# Binding the strands and loops of a HicB family protein

An exposed strand poses a chemical problem for a helical binder: its backbone needs hydrogen-bond partners, and a helix must supply them largely through side chains. On this target, a HicB family protein from Desulfosarcina, the binder also had to accommodate aromatic rings set among charged residues.

Target sequence: MKYRAVVKKKEGWWIGWLIDLPGVNAQERTKSELLESLRIGAQEMLATEIDFEPEACMTTINVPDPEWASIQ

Starting minibinder, 92 residues: MSEEVKKLIKEVNEKVQKMFDDLKKEVKEKGPELLDYVELVQKRHKRNFAIQIAKIVKRGEPDLEQAVKIQIQVTLESIETFINIILAEISQ

Structure prediction before any mutation:
């Protein structure tokens, strides 16, 4: 799955956030490190959200990949 | 200096809470089906900010205050982006 990111350079830092997974952002010294941190942040955020509140339910559905995604 | 950084963090946490409180007022009125999602995103931002600040502190950045100010800017800009998207969605 691909997430869209905004990335910028500011005052010696590369900064950015995921548009398609709001709440994930990072700052790093290089663009490569920033993209890595955003990927890790997304993985951790999705992995932990089910248990964040006892009374809140978070659910996911599986959406079959479109035909172009099965070219692998 | 740690006192100044702690003050910045407290001020931004209060600002972020107000930004989400204001958004939730609009969402409750105009698009209440999005309220749970907005609350989820608020929790995400709180967790991420704490994680990023802890990372900056652990790394021992030579200019801690500057690094924290940058993280504050990233946090606020990403929240503003989200708020603008939600406001556009509920105004259609």
């Amino acid at each position: 799955m691909k997430y869209r990111a905004v990335v910028k350079k500011k005052e010696g830092w590369w900064i950015g956030w995921l548009i398609d997974l709001p709440g994930v952002n990072a700052q790093e010294r290089t663009k490569s490190e920033l993209l890595e941190s955003l990927r890790i942040g997304a993985q951790e955020m999705l992995a932990t959200e089910i248990d964040f509140e006892p009374e809140a339910c978070m659910t996911t559905i599986n959406v079959p990949d479109p035909e172009w995604a099965s070219i692998q | 200096m740690s006192e100044e950084v702690k003050k910045l963090i407290k001020e931004v946490n209060e600002k972020v809470q107000k930004m989400f409180d204001d958004l939730k007022k609009e969402v409750k009125e105009k698009g209440p089906e999005l309220l749970d999602y907005v609350e989820l995103v608020q929790k995400r931002h709180k967790r991420n900010f704490a994680i990023q600040i802890a990372k900056i502190v652990k790394r021992g950045e030579p200019d801690l205050e500057q690094a924290v100010k940058i993280q504050i800017q990233v946090t606020l800009e990403s929240i503003e982006t989200f708020i603008n998207i939600i406001l556009a969605e509920i105004s259609q």

Every structure and binding outcome described here was computed rather than measured. Each mutant was made from the working design, meaning the best so far, and compared with it.

## Helix 2 and the neighboring face of helix 3

The first mutant changed binder Arg44 to Glu and Thr75 to Tyr. On helix 2, Arg44 had hydrogen-bonded to the target's Pro22 backbone, rested against Gly23 and Met45, and formed a salt bridge with Glu49. Thr75, on helix 3, had grazed target Asn25. Relative to the working design, predicted binding deteriorated sharply.

Glu44 kept only target Met45, Tyr75 remained marginal, and binder Gln52 lost its hold on the strand. Reversing a charge beside an acidic partner probably contributed.

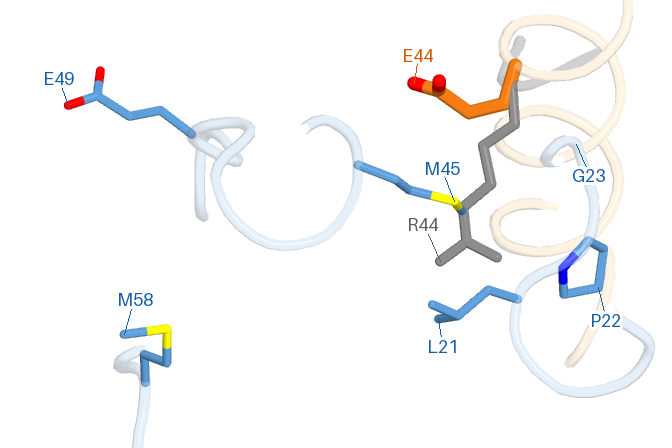
Binder Arg44 (gray) to Glu (orange), with target residues including Pro22, Met45 and Glu49 in blue. These views use one predicted model apiece and draw its polar contacts as dashes; the text follows the consensus of the predictions, so the two can differ.

Next came binder Ile56 to Leu and Gln73 to Thr. Ile56 had scarcely reached target Gln27, while Gln73 had touched and hydrogen-bonded to target Lys10. The predicted affinity exceeded that of the working design, and both substitutions were carried forward.

Leu56 settled against target Gln27, and Thr73 still touched Lys10 without the hydrogen bond. Better packing may have outweighed that loss and the loss of binder Lys55's bond to target Ser37.

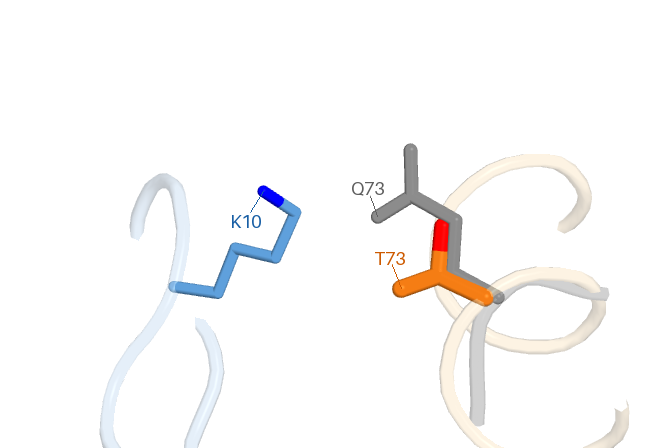
Binder Gln73 to Thr beside target Lys10.

## Around the target's Trp13

Binder Tyr37 to Phe was paired with Ala67 to Val. Tyr37 had brushed target Pro22; Ala67 had sat against target Trp13, its backbone hydrogen-bonded to Gln27. The model estimated that the pair greatly diminished binding.

Both positions kept their contacts, but binder Gln66 lost its hydrogen bonds and Ile70 left target Lys10. A branched valine may have crowded its neighbors, although removing the tyrosine hydroxyl could also have mattered.

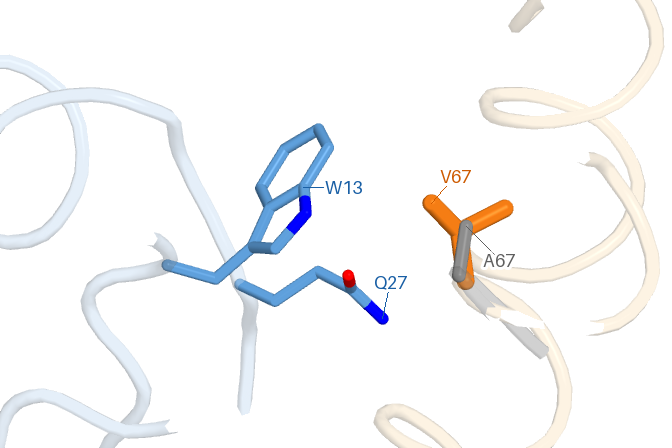
Binder Ala67 to Val with target Trp13 and Gln27.

Another mutant changed binder Glu61 to Asp and Ile70 to Val. Glu61, in a loop, had touched target Trp13 and paired with Arg29. Ile70, on helix 3, had nestled among target Lys10, Glu11, Trp13 and Gln27. With these swapped in, the design ended up a weaker predicted binder.

Asp61 preserved its contacts, whereas Val70 no longer reached target Lys10, suggesting that the shorter side chain underfilled the site.

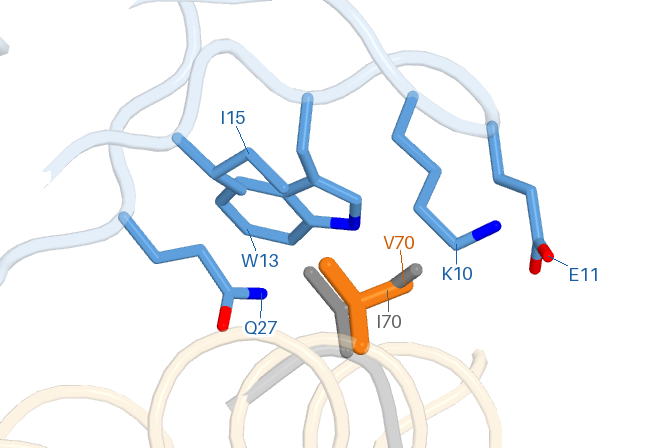
Binder Ile70 to Val among target Lys10, Glu11, Trp13 and Gln27.

Binder Ile70 to Glu altered the same site, alongside Phe82 to Trp, where the phenyl ring had leaned on target Pro22. Compared with the working design, modelled binding deteriorated.

Glu70 gained a salt bridge to target Lys10 but lost Gln27, and Trp82 stayed on Pro22. Binder Glu77 left target Trp17, and binder Ser78 lost its bond to target Asn25. The new ion pair perhaps failed to repay the cost of stripping water from a carboxylate, or the larger ring displaced helix 3.

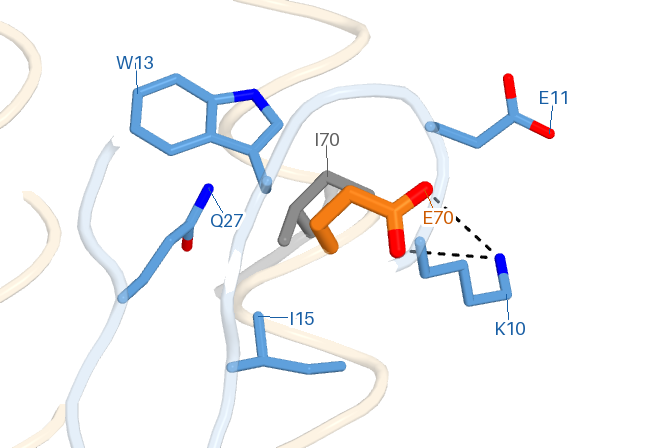
Binder Ile70 to Glu near target Lys10, Trp13 and Gln27.

The following mutant changed binder Glu11 to Lys and Gln66 to Arg. The binder's Glu11, on helix 1, had no lasting target contact. Gln66 had hydrogen-bonded to target Trp13 and the backbone of the target's own Glu11. The computed affinity roughly equalled that of the working design, which was retained.

Arg66 replaced those bonds with a salt bridge to target Glu11, apparently an even trade.

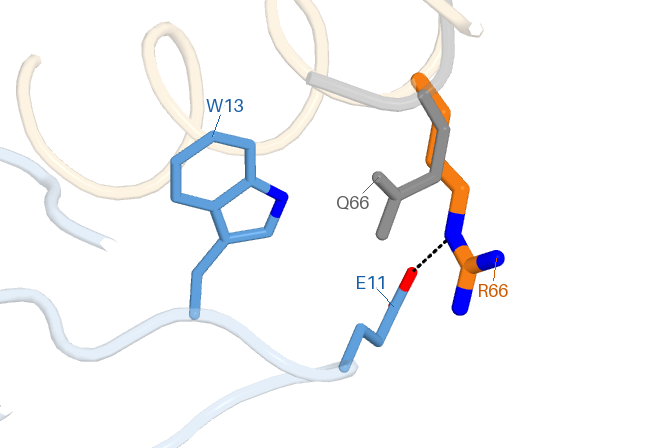
Binder Gln66 to Arg beside target Glu11 and Trp13.

## The target's Met45 and nearby strands

Binder Arg44 to Lys came with Gln71 to Ser. Arg44 had spanned target Pro22, Gly23, Met45 and Glu49; Gln71 had hydrogen-bonded to target Asn25 and, through its backbone, Gln27. By the model's estimate, binding fell steeply.

Lys44 retained only target Met45, and Ser71 only the backbone bond. Binder Asn48 and Gln52 also lost bonds to target Asn25. Positive charge alone seemed unable to replace arginine's broad, hydrogen-bonding tip, though shortening position 71 may have shared the blame.

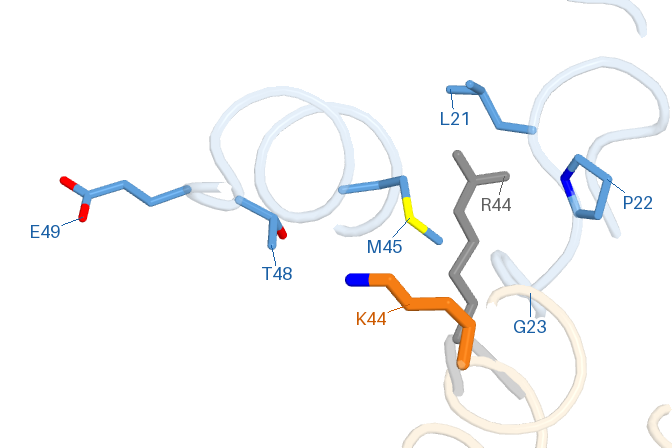
Binder Arg44 to Lys with target Pro22, Gly23, Met45 and Glu49.

Binder Arg47 to Tyr was combined with Gln66 to His. Arg47 had only skimmed target Met45 and Thr48, while Gln66 had bonded to target Glu11 and Trp13. Swapping these in produced a stronger predicted binder, which became the working design.

Tyr47 lay against target Met45, and His66 touched and hydrogen-bonded to target Glu11. Aromatic rings suit methionine's polarizable sulfur, but either substitution could have supplied the gain.

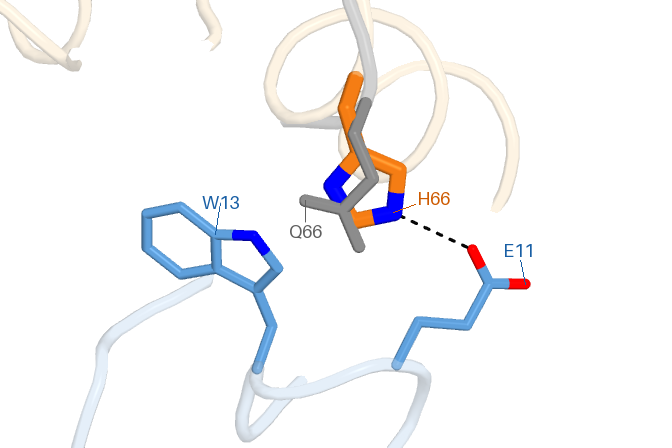
Binder Gln66 to His beside target Glu11 and Trp13.

## Outside the contact surface

Binder Asn13 to Leu, on helix 1, and Asp36 to Ala, on helix 2, replaced residues that had no persistent target partners. Predicted binding improved over the working design, and both were kept.

Neither new residue engaged the target, so contacts did not explain the result. Leucine and alanine favor helices more than the residues they replaced and may have steadied the fold.

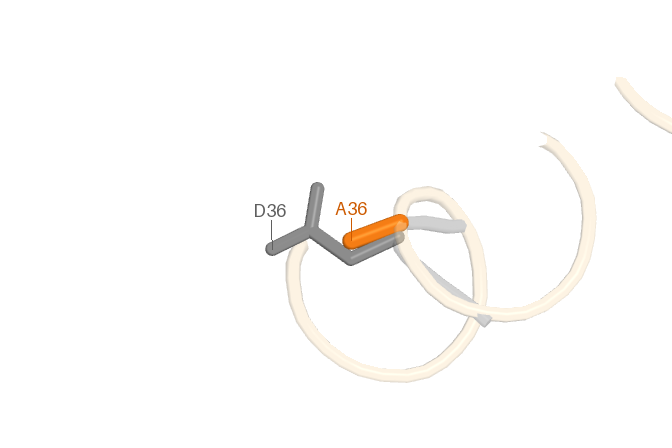
Binder Asp36 to Ala, with the old binder laid onto the new pose and no target residue near enough to draw.

## The central strands and their rim

Binder Ile70 to Tyr was joined by Val74 to Arg. Ile70 had occupied its site beside target Trp13, and Val74 had covered target Ile15 and Asn25. The expected affinity trailed far behind that of the working design.

The binder could not be placed reliably, so no new contacts could be assigned. Plausibly, these larger side chains did not fit where compact hydrocarbons had been.

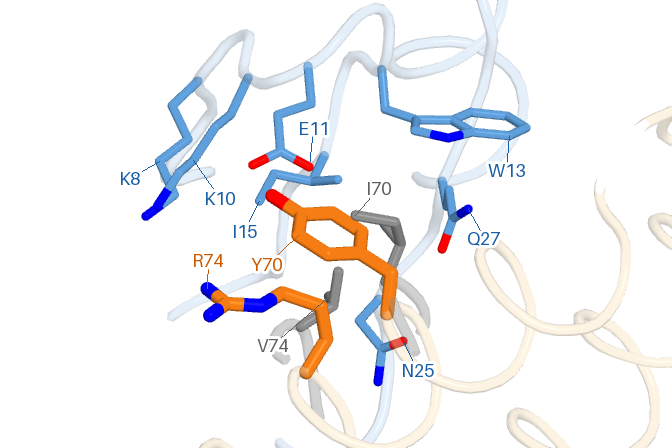
Binder Ile70 to Tyr and Val74 to Arg, with target residues including Trp13, Ile15 and Asn25.

Binder Gln52 to Met accompanied Glu89 to Arg. Gln52 had hydrogen-bonded to the target's Asn25 backbone and touched Ala26; Glu89 had no regular partner. The model estimated that these substitutions diminished binding.

Met52 kept target Ala26 but lost the bond, and Arg89 remained unengaged. Binder Arg44 also lost its salt bridge to target Glu49. Removing the amide may have loosened helix 2's alignment along the strand.

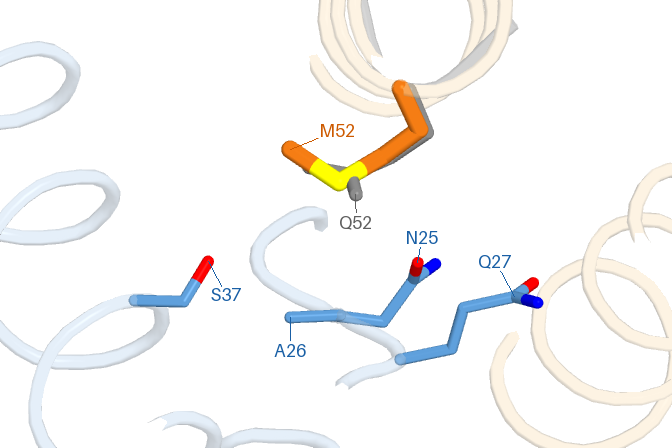
Binder Gln52 to Met near target Asn25, Ala26, Gln27 and Ser37.

On helix 2, binder Tyr37 to Leu was tried with Glu39 to Asp. Tyr37 had lightly touched target Pro22, and Glu39 had made no sustained contact. With both swapped in, the design ended up a much weaker binder in the prediction.

Neither new residue held the target. Binder Leu40 and Arg44 lost their interactions with target Glu49, and Tyr47 left target Met45. The effect was probably indirect, through the shape or seating of helix 2.

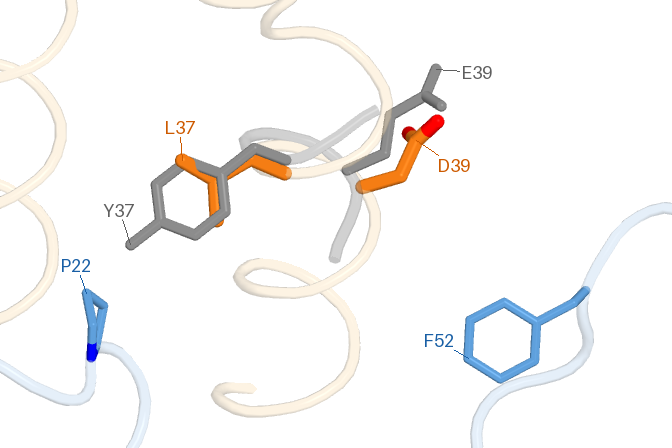
Binder Tyr37 to Leu and Glu39 to Asp with target Pro22 and Phe52.

Binder Gln52 to Tyr and Ile70 to Phe put rings in place of the amide at the target's Asn25 backbone and the branched chain beside its Trp13. Against the working design, computed binding deteriorated severely.

Tyr52 hydrogen-bonded to target Glu28 and Ser37 instead of Asn25, and Phe70 exchanged target Gln27 for Ile15. The binder shifted, breaking its Arg44 links to the target's Pro22 backbone and Glu49. Accommodating the rings likely cost more than their new contacts returned.

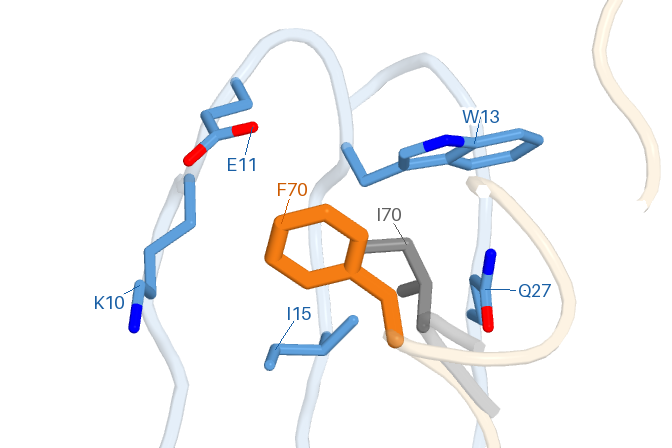
Binder Ile70 to Phe among target Lys10, Trp13, Ile15 and Gln27.

Binder Glu61 to Gln came with Gln71 to Asn. Glu61 had engaged target Trp13 and Arg29, and Gln71 had bonded to target Asn25 and Gln27. The modelled affinity fell far short of the working design's.

Gln61 kept target Trp13 but lost the salt bridge, while the shorter Asn71 side chain bonded to target Gln27 instead of Asn25. Binder Tyr47 also left target Met45. Lost charge, lost reach or both could have been responsible.

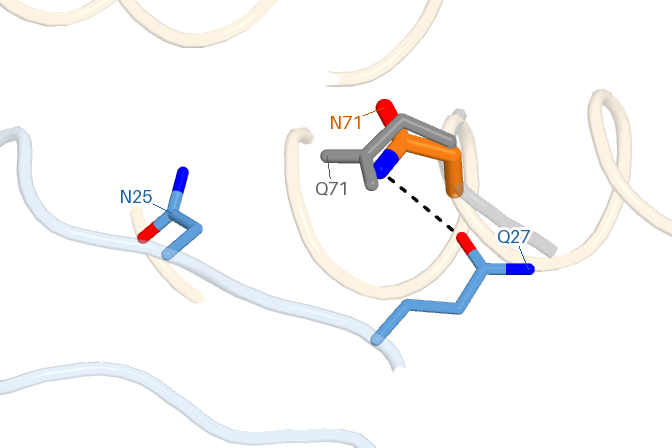
Binder Gln71 to Asn with target Asn25 and Gln27.

Binder Gln52 to His was paired with Ser78 to Ile. Gln52 had held the target's Asn25 backbone and touched Ala26; Ser78 had touched target Trp17 and hydrogen-bonded to Asn25. The model estimated a large drop in binding.

His52 preserved the glutamine's contacts, while Ile78 pressed against target Trp17 and Asn25 without hydrogen bonding. Packing changed elsewhere too, including binder Thr73 leaving target Lys10. Replacing a small hydroxyl-bearing residue with a bulky hydrocarbon was a plausible cause, though it was not tested alone.

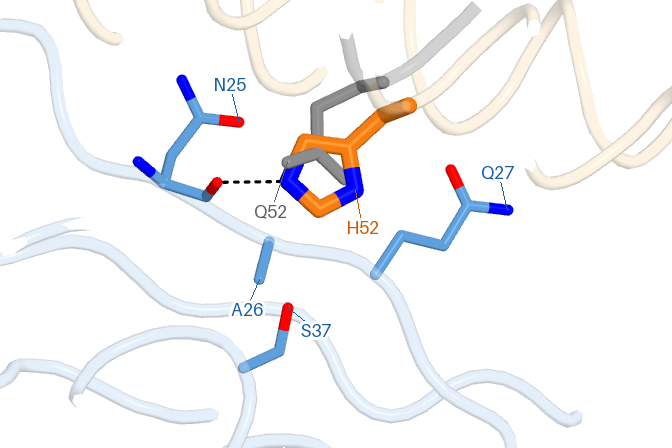
Binder Gln52 to His near target Asn25, Ala26, Gln27 and Ser37.

Binder Ile70 to Leu was combined with Ile85 to Thr. Ile70 had contacted target Lys10, Glu11, Trp13 and Gln27, and Ile85 had just reached target Ile19. These swaps left a weaker predicted binder.

Leu70 gained target Ile15 but lost Glu11 and Gln27, Thr85 made no stable contact, and binder Ser78 lost its bond to target Asn25. Because leucine and isoleucine match in size, branching may have mattered at position 70.

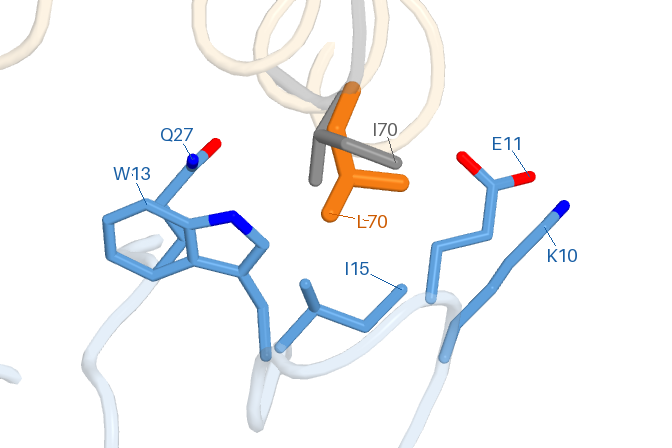
Binder Ile70 to Leu near target Glu11, Trp13, Ile15 and Gln27, with the old binder laid onto the new pose.

## The whole interface

The best design overall carried Ile56 to Leu, Gln73 to Thr, Arg47 to Tyr, Gln66 to His, Asn13 to Leu and Asp36 to Ala. It was predicted to bind far better than the starting design, with a confidently modelled interface.

Final sequence: MSEEVKKLIKEVLEKVQKMFDDLKKEVKEKGPELLAYVELVQKRHKYNFAIQIAKLVKRGEPDLEHAVKIQITVTLESIETFINIILAEISQ

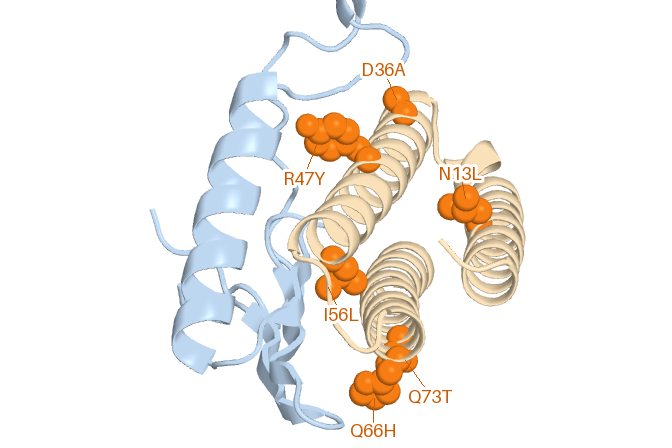
The final complex, with the target pale blue, the binder pale orange and side chains that differ from the start as orange spheres.

Substitutions always came in pairs, so preferences at single positions remained inferences. The predictions favored polar side chains able to reach the target's Pro22 to Gln27 stretch: binder Arg44, His45, Asn48, Gln52, Gln71 and Ser78. Complementary charges surrounded them, with binder Arg44 facing target Glu49, Lys55 and Arg59 facing Glu28, Glu61 facing Arg29, and Glu77 facing Lys8.

For packing, the predictions favored compact binder residues over target Trp13 and Ile15, namely Ala67, Ile70 and Val74. They also favored binder Tyr47 on target Met45, Leu56 on Gln27 and His66 on Glu11, supported by helix-forming residues outside the interface. They argued against enlarging the compact residues, reshaping Ile70, replacing Arg44 or Tyr37, and shortening or removing the binder groups that hydrogen-bonded to target Asn25.